# A minibinder at the surface of a Flavobacterium thioredoxin family protein

The target is a thioredoxin family protein from Flavobacterium.

Target sequence: MKKIVSITLLLFAVSFGYSQKSYGISFKELEQKMAQQPRPILIKMYTGWCAICKIQDKQIEKDSALQQLFANNYYYIELDAESREPITFNTTIYTFIPHGTGGLHALAALLGDAKGAYPSWVLLSPDYKIEARYNGLIKSRELVKILSQFSEQH

Starting binder sequence: QNELRDFLRRPADLSDPQFRQKFLVLAALYAGEDAFSKNPLRMTDEEFRRFYERYKPILEEAARAQ

In silico complex, binder last:
């Protein structure tokens, strides 16, 4: 019984190393969800060292209207621009591209700003067309207005 | 070490998706976003060939400047 409990706790500890926000999805989930119900895709690109990204996160976490828009009208995804993990997006596999002592995830570089203006926002239509890009902090009230207007047209 | 120069010296395989993706990312890093006015994720083979011919000399110049 102790051995079984220890194995179970180890597996759960590994799972708890990653937390996904309730109003968002992963890229792994996106392909199936798009096949079941196409929606606009909203991607926020960030890095672990980005202080403005943390300010943006706190604003999102305090705004329940914004979170409901993300969850109900979009597929909201956060992308670490320095992620080392392969990402499948619209049937294509994107990988980390080493550069100098670090690098950049190819998906972040090609969707957003390769020169590192974070947070970086990309809005895609349900047929994967880029509708808008923006680099920098967006106040949560402004996001609610933009996303509500766009959602009424889709 | 000059990672850009080493990449550009390798034989180019324009039909290889991994080569295309790396070339596009390097072009974005060294030449900026001018080439990506629409959607770089959906280039046809002919669009990528023209992009490659345009940006290879720019990347070679950037490699020499290091």
């Amino acid at each position: 019984m102790k051995k079984i409990v220890s194995i179970t706790l180890l597996l759960f500890a590994v799972s708890f190393g990653y937390s996904q926000k309730s109003y968002g999805i992963s890229f792994k989930e996106l392909e199936q969800k798009m096949a079941q119900q196409p929606r606009p895709i909203l991607i926020k690109m960030y890095t672990g060292w980005c202080a403005i990204c943390k300010i943006q996160d706190k604003q999102i976490e305090k705004d329940s209207a914004l979170q409901q828009l993300f969850a109900n009208n979009y597929y909201y995804i956060e992308l670490d621009a320095e992620s080392r993990e392969p990402i499948t997006f619209n049937t294509t596999i994107y990988t980390f591209i080493p550069h100098g002592t670090g690098g950049l995830h190819a998906l972040a570089a090609l969707l957003g700003d390769a020169k590192g203006a974070y947070p970086s926002w990309v809005l895609l239509s349900p047929d994967y067309k880029i509708e808008a890009r923006y680099n920098g902090l967006i106040k949560s009230r402004e996001l609610v207005k933009i996303l509500s207007q766009f959602s009424e047209q889709h | 070490q000059n990672e850009l120069r080493d990449f550009l010296r390798r034989p180019a395989d324009l039909s290889d998706p991994q080569f295309r993706q790396k070339f596009l990312v390097l072009a974005a890093l060294y030449a900026g976003e001018d080439a990506f006015s629409k959607n770089p994720l959906r280039m046809t083979d002919e669009e990528f060939r023209r992009f490659y011919e345009r940006y290879k000399p720019i990347l070679e110049e950037a490699a020499r400047a290091q």

All structures and changes in binding described here are a computer model's predictions, not measurements.

## The binder's second helix and its flanks

Trial 1 makes L29E+L41F in the starting binder, which serves as the template, the best design so far. L29, in helix 2, lies against target H99 and A114, while L41, in the following loop, nestles among target F89, Y94, L110 and L111. Predicted affinity falls sharply, and the variant finds no reliable placement. A charge may be poorly tolerated at 29, or a ring too bulky at 41, but the pair cannot be separated.

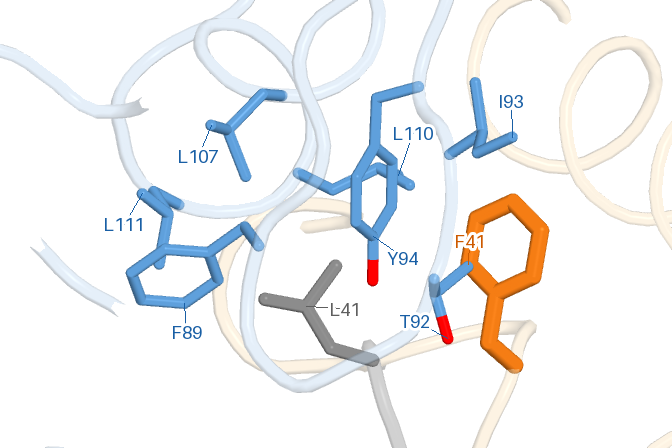
L41F near target F89, Y94, L110 and L111, with the variant laid onto the template's pose; in close-ups the old side chain is gray, the new one orange and target residues blue. In every panel, a dashed line is a polar contact in that particular model; a bond that most other predictions lack is treated as absent in the text.

Trial 2, E3P, replaces a helix 1 glutamate that hydrogen-bonds to the backbone of target G100. The substitution is predicted to diminish binding greatly, leaving the docking uncertain. Proline cannot supply that bond and may also disturb the start of the helix.

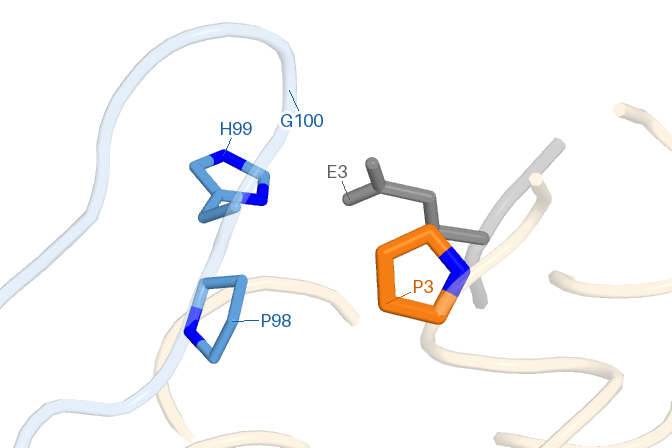
E3P beside target P98, H99 and G100.

In trial 3, K38D reverses the charge of a loop residue that only grazes target I130 and R133. Predicted affinity is about unchanged, and the template stays. The aspartate makes no lasting contact, suggesting that this position contributes little in this pose.

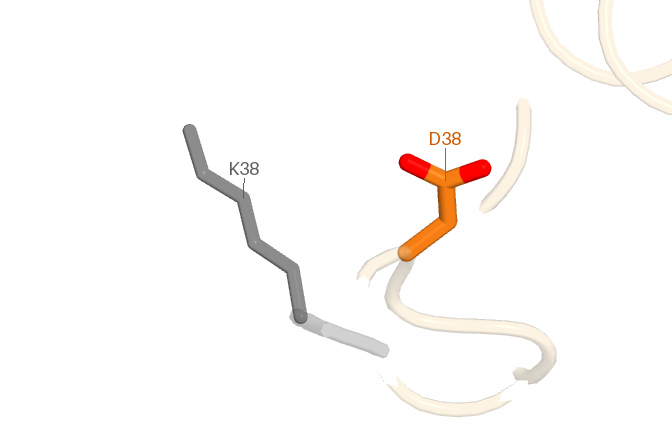
K38D, with no target residue close enough to be drawn.

Trial 4 introduces Y30N in helix 2, where the tyrosine both rests on target H99 and hydrogen-bonds to it. Predicted affinity holds roughly steady, and the substitution is not kept. Asparagine merely brushes H99, so the tyrosine's contacts appear dispensable.

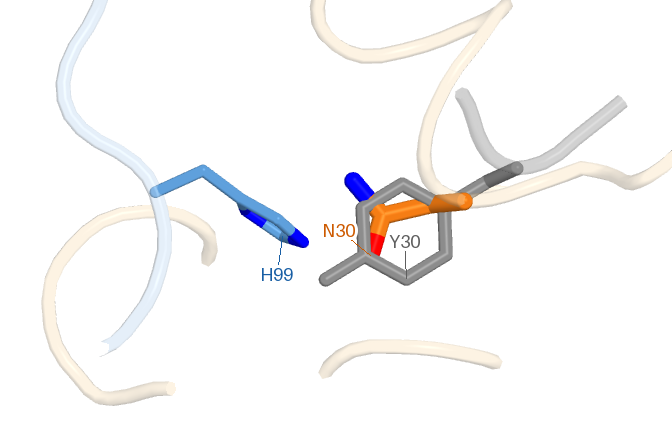
Y30N beside target H99.

Trial 5 combines V25T+L29V. V25 sits against target I97, A106, A109 and L110, and L29 against target H99 and A114. Predicted affinity falls steeply, with no dependable pose. Threonine brings a hydroxyl to a nonpolar patch and valine shortens the reach of position 29; either could be responsible.

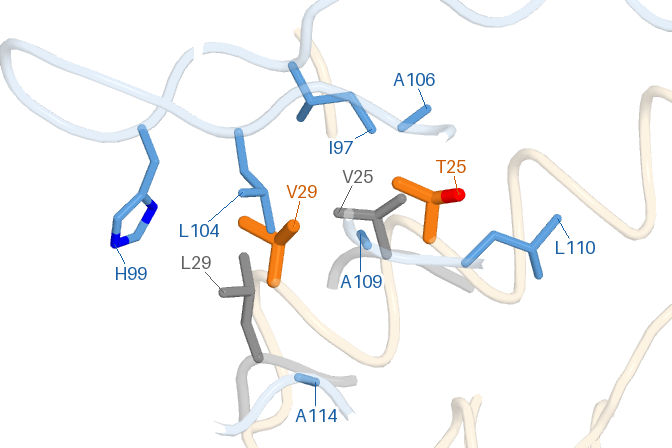
V25T+L29V with target I97, H99, A106, A109, L110 and A114.

Trial 6 is Q21W. This helix 2 glutamine hydrogen-bonds to the backbone of target I93 and T95 and leans on Y94 and A106. Tryptophan is predicted to diminish binding severely, and no convincing complex forms in the model. Its large ring probably cannot reproduce the bonds of an amide, which is both donor and acceptor.

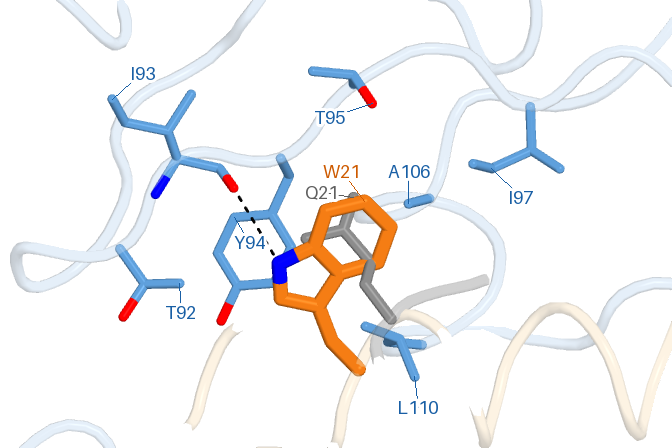
Q21W among target I93, Y94, T95 and A106.

Trial 7, Q21R, puts a flexible, charged side chain in place of the same backbone-bonding glutamine. Predicted affinity again falls a long way, and the pose is unresolved. Arginine's side chain donates hydrogen bonds but does not accept them. Together, the two variants suggest that this site selects for glutamine's size and bonding pattern.

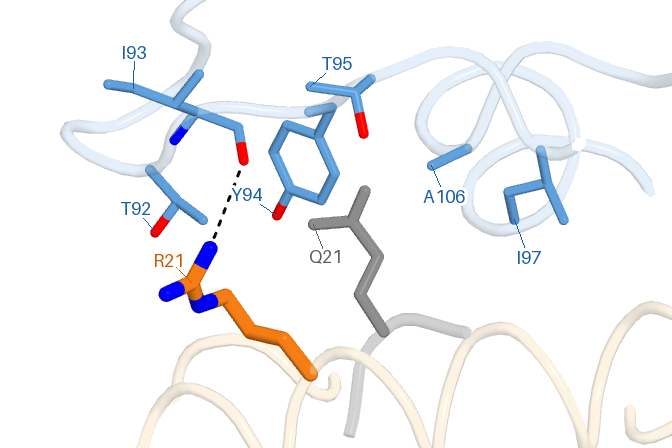
Q21R among target I93, Y94, T95 and A106.

## The binder's loops and the end of helix 2

Trial 8 makes L41D alone, replacing the leucine held by target F89, Y94, L110 and L111. The fall in predicted affinity is large. The aspartate leaves that cluster and only skims target T92; binder N39 loses target I130, although binder F36 gains R133. A carboxylate is costly to strip of water, which probably excludes it from this hydrophobic site.

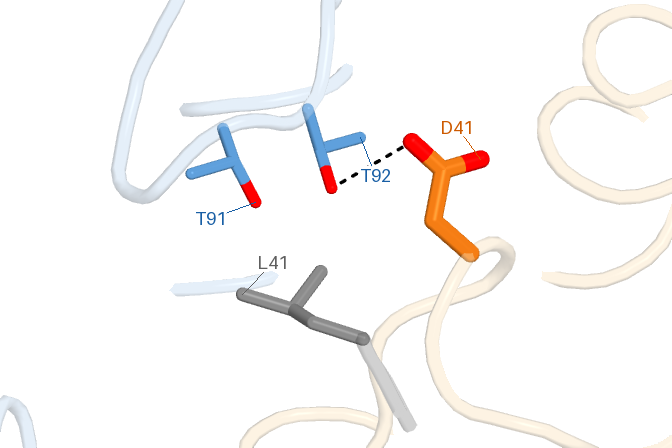
L41D near target T91 and T92, with the template laid onto the variant's pose.

Trial 9, N39L, changes a loop asparagine that lies against target I130. It is predicted to boost binding, and the variant becomes the template. The leucine itself hardly meets I130, but contacts shift elsewhere. Binder L24 gains target A109 and L110, and binder E3 bonds to target H99, while binder V25 and F36 lose L110 and binder L29 loses A114. The benefit may come from this reseating more than from the new side chain's own contacts.

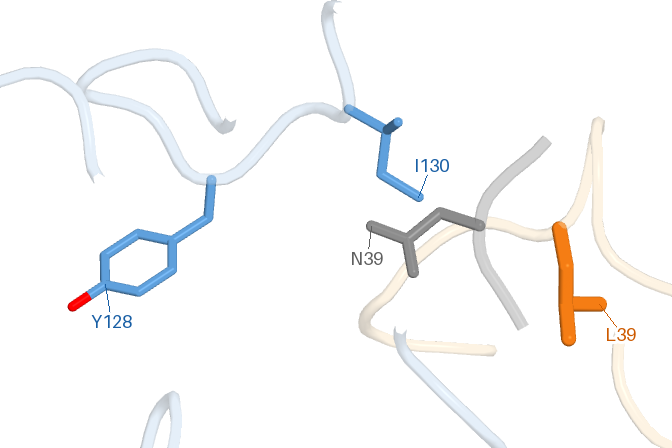
N39L near target Y128 and I130.

Trial 10 pairs A12P+A31G, in a loop and at the end of helix 2, respectively. Neither alanine touches the target consistently. Predicted affinity rises, and both substitutions join N39L in the template. The new residues also make no sustained contact, but binder E3 now rests on target H99, binder A28 meets A114, and the backbone of binder L39 bonds to D113. A backbone bond from binder F36 to target R133 is lost. Proline may stiffen its loop and glycine may ease the turn out of the helix, though neither is tested alone.

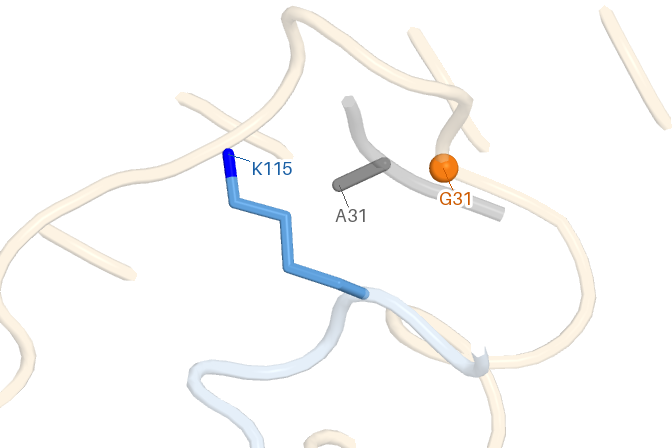
A31G near target K115.

## The contact face and its rim near target H99 and D113

Trial 11 makes L24K+L26Y in helix 2, where L24 covers target A109 and L110 and L26 touches target H99. The pair is predicted to diminish binding greatly. The binder shifts: K24 retains only L110, Y26 moves to target I97, and binder A28 loses A114. A charge on the nonpolar face is a plausible cause, but the tyrosine may share the cost.

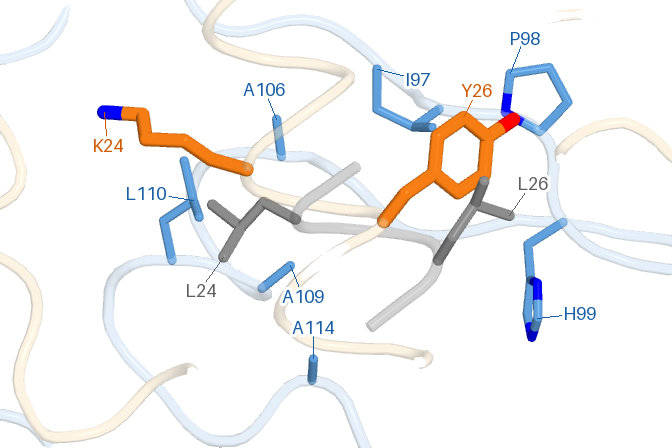
L24K+L26Y with target I97, H99, A109 and L110.

Trial 12 isolates L26Y, replacing the leucine beside target H99. Predicted affinity falls. The tyrosine keeps that contact and adds a hydrogen bond to H99, yet binder L39 loses its hold on target D113 and R133. The larger ring may alter the binder's seating, so that a local gain costs contacts farther away.

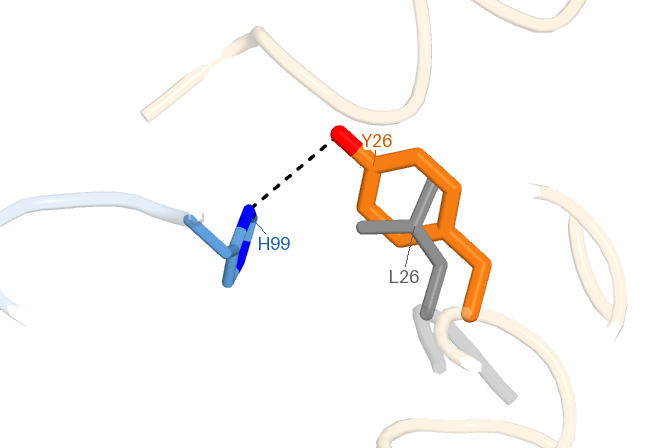
L26Y beside target H99.

Trial 13 combines E3P+K38D. In this template E3 touches target H99 and bonds to the G100 backbone, while K38 grazes target D113 and R133. The combination is predicted to diminish binding. P3 scarcely reaches H99 and D38 has no stable partner; binder A28 loses target A114 and binder L39 loses D113. New contacts from binder F36 to target A109 and R133 apparently do not compensate.

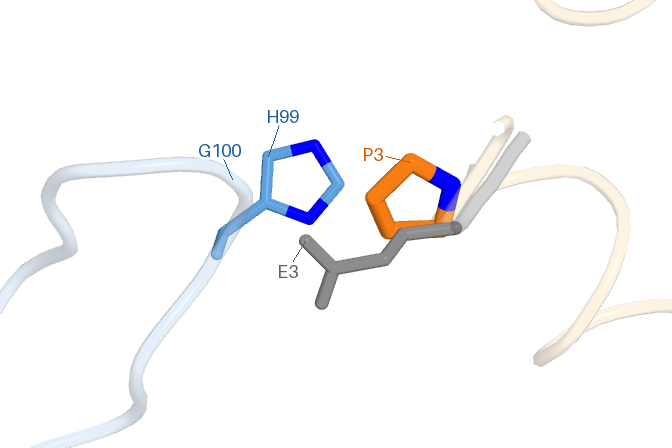
E3P near target H99 and G100.

Trial 14, L26Y+R49E, changes the leucine next to target H99 and a helix 3 arginine that stays clear of the target. Predicted affinity falls. Y26 still meets H99 and E49 remains outside the interface. Binder Q18 gains a bond to target T95, but the binder's A28 and L39 release target A114 and D113. The result resembles L26Y alone, so R49E shows no clear effect.

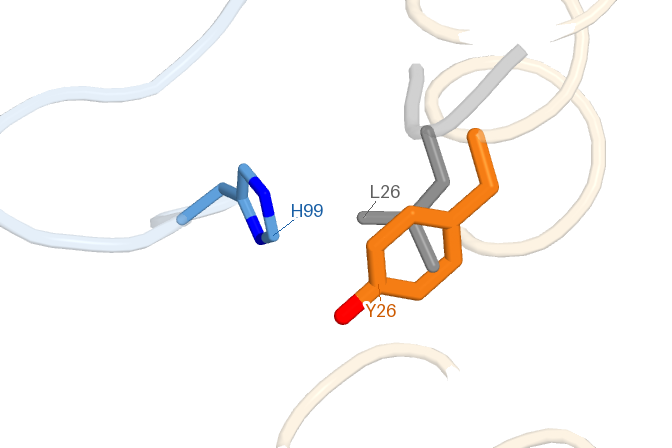
L26Y with target H99.

Trial 15 is A28L, enlarging a helix 2 alanine that fits against target A109 and A114. Predicted affinity falls markedly. Leucine reaches the same two alanines, but binder E3 no longer rests on target H99 and binder L39 parts from D113. The surfaces probably approach so closely here that extra bulk wedges them apart.

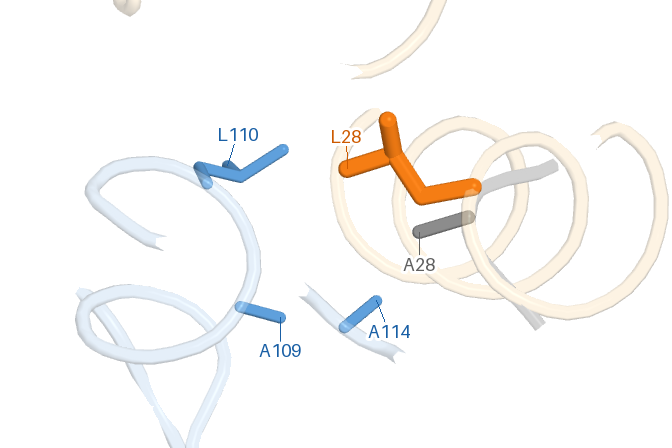
A28L near target A109, L110 and A114, with the template laid onto the variant's pose.

Trial 16 returns to K38D alone, with the lysine now at the edge of target D113 and R133. This time it is predicted to diminish binding strongly. D38 forms no persistent contact, and the binder's A28 and L39 lose target A114 and D113. Repulsion from D113 could explain the contrast with trial 3, where the lysine's neighbors were I130 and R133. The contacts do not explain why the loss is milder alongside E3P.

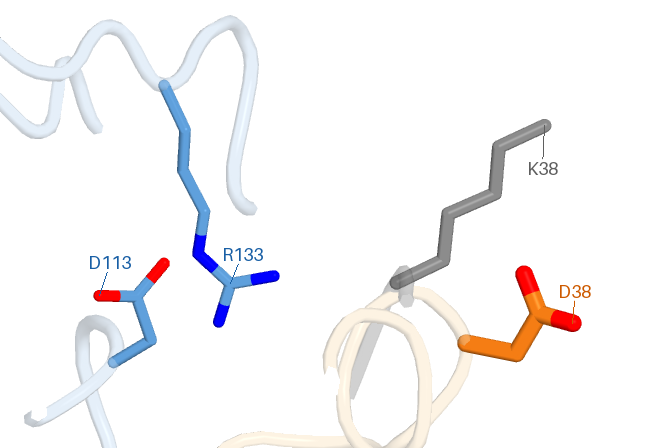
K38D near target D113 and R133.

Trial 17 joins E3P+A28L, altering the glutamate at target H99 and G100 and the alanine at target A109 and A114. Predicted affinity falls sharply. The pose moves, P3 loses touch with the target, and binder L26 leaves H99. L28 keeps both alanines and gains a backbone bond to target K115, but this evidently cannot rescue two substitutions that each fared poorly alone.

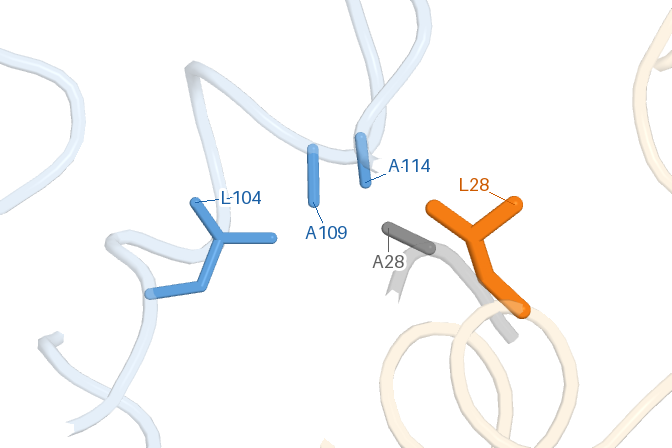
A28L near target L104, A109 and A114.

Trial 18 makes D6E+L26Y, changing a helix 1 aspartate with no regular target partner and the leucine at target H99. The pair is predicted to diminish binding. E6 stays uninvolved and Y26 keeps H99, while the binder's A28 and L39 again lose target A114 and D113. The tyrosine is the likely cause, given its similar effect alone.

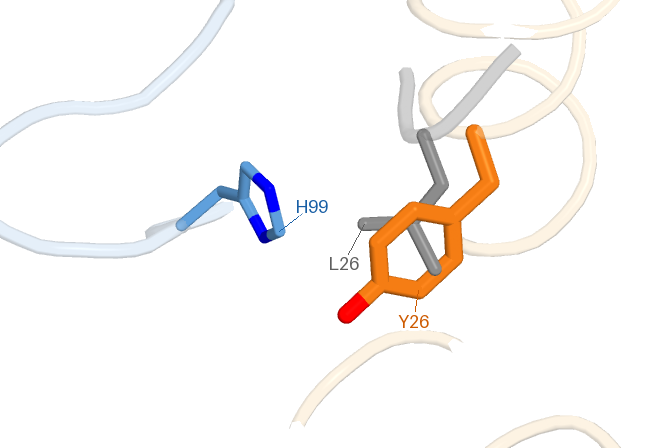
L26Y next to target H99.

Trial 19 isolates L24K, at the leucine covering target A109 and L110. Predicted affinity falls heavily. Lysine keeps L110 but loses A109, and although binder V25 picks up both, it gives up target L104; binder E3 and L26 also stop resting on H99. This substitution alone could account for trial 11, probably because a charged tip suits the nonpolar patch poorly.

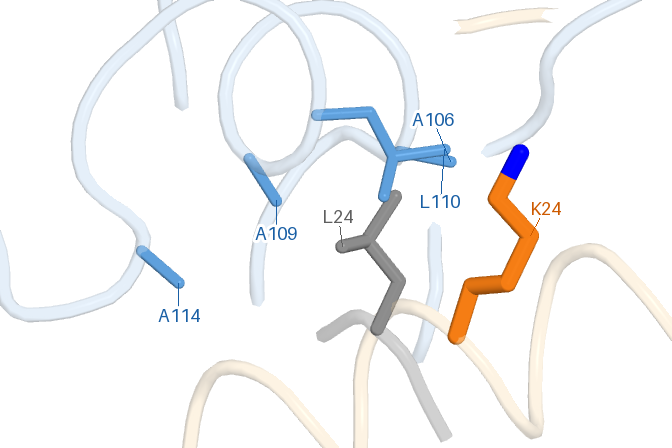
L24K among target A106, A109, L110 and A114.

## What the target asks of a binder

The best design is the template from trial 10, carrying A12P+A31G+N39L. Its modelled interface is confident, and its predicted affinity is far above that of the start.

Final binder sequence: QNELRDFLRRPPDLSDPQFRQKFLVLAALYGGEDAFSKLPLRMTDEEFRRFYERYKPILEEAARAQ

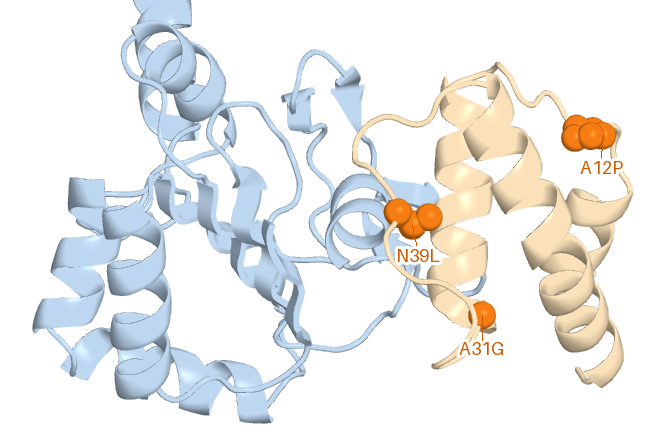
The final complex, with the target pale blue, the binder pale orange and side chains that differ from the start as orange spheres.

The predictions favor a closely fitted helix 2. Binder position 21 needs glutamine to bond with the backbone of target I93 and T95. Leucine at 24 and small alanine at 28 suit the patch formed by target A109, L110 and A114. Binder V25, against target I97, L104 and A106, and binder L29, against H99, are worth keeping, though they were changed only in pairs. Around target H99, the model prefers glutamate at binder position 3 and leucine at 26, while 30 tolerates asparagine in the starting design.

In the loop, the predictions favor leucine at binder position 41, which ends up against target F89, L124, Y128 and I130, and at 39, whose backbone bonds to target D113 and R133. Proline at 12 and glycine at 31 help as a pair, apparently indirectly.

The model argues against charge at binder positions 24 and 41, larger side chains at 21, 26 and 28, proline at 3, and aspartate at 38 once the loop approaches target D113. An added hydrogen bond counts for little in these predictions when the rest of the interface loosens.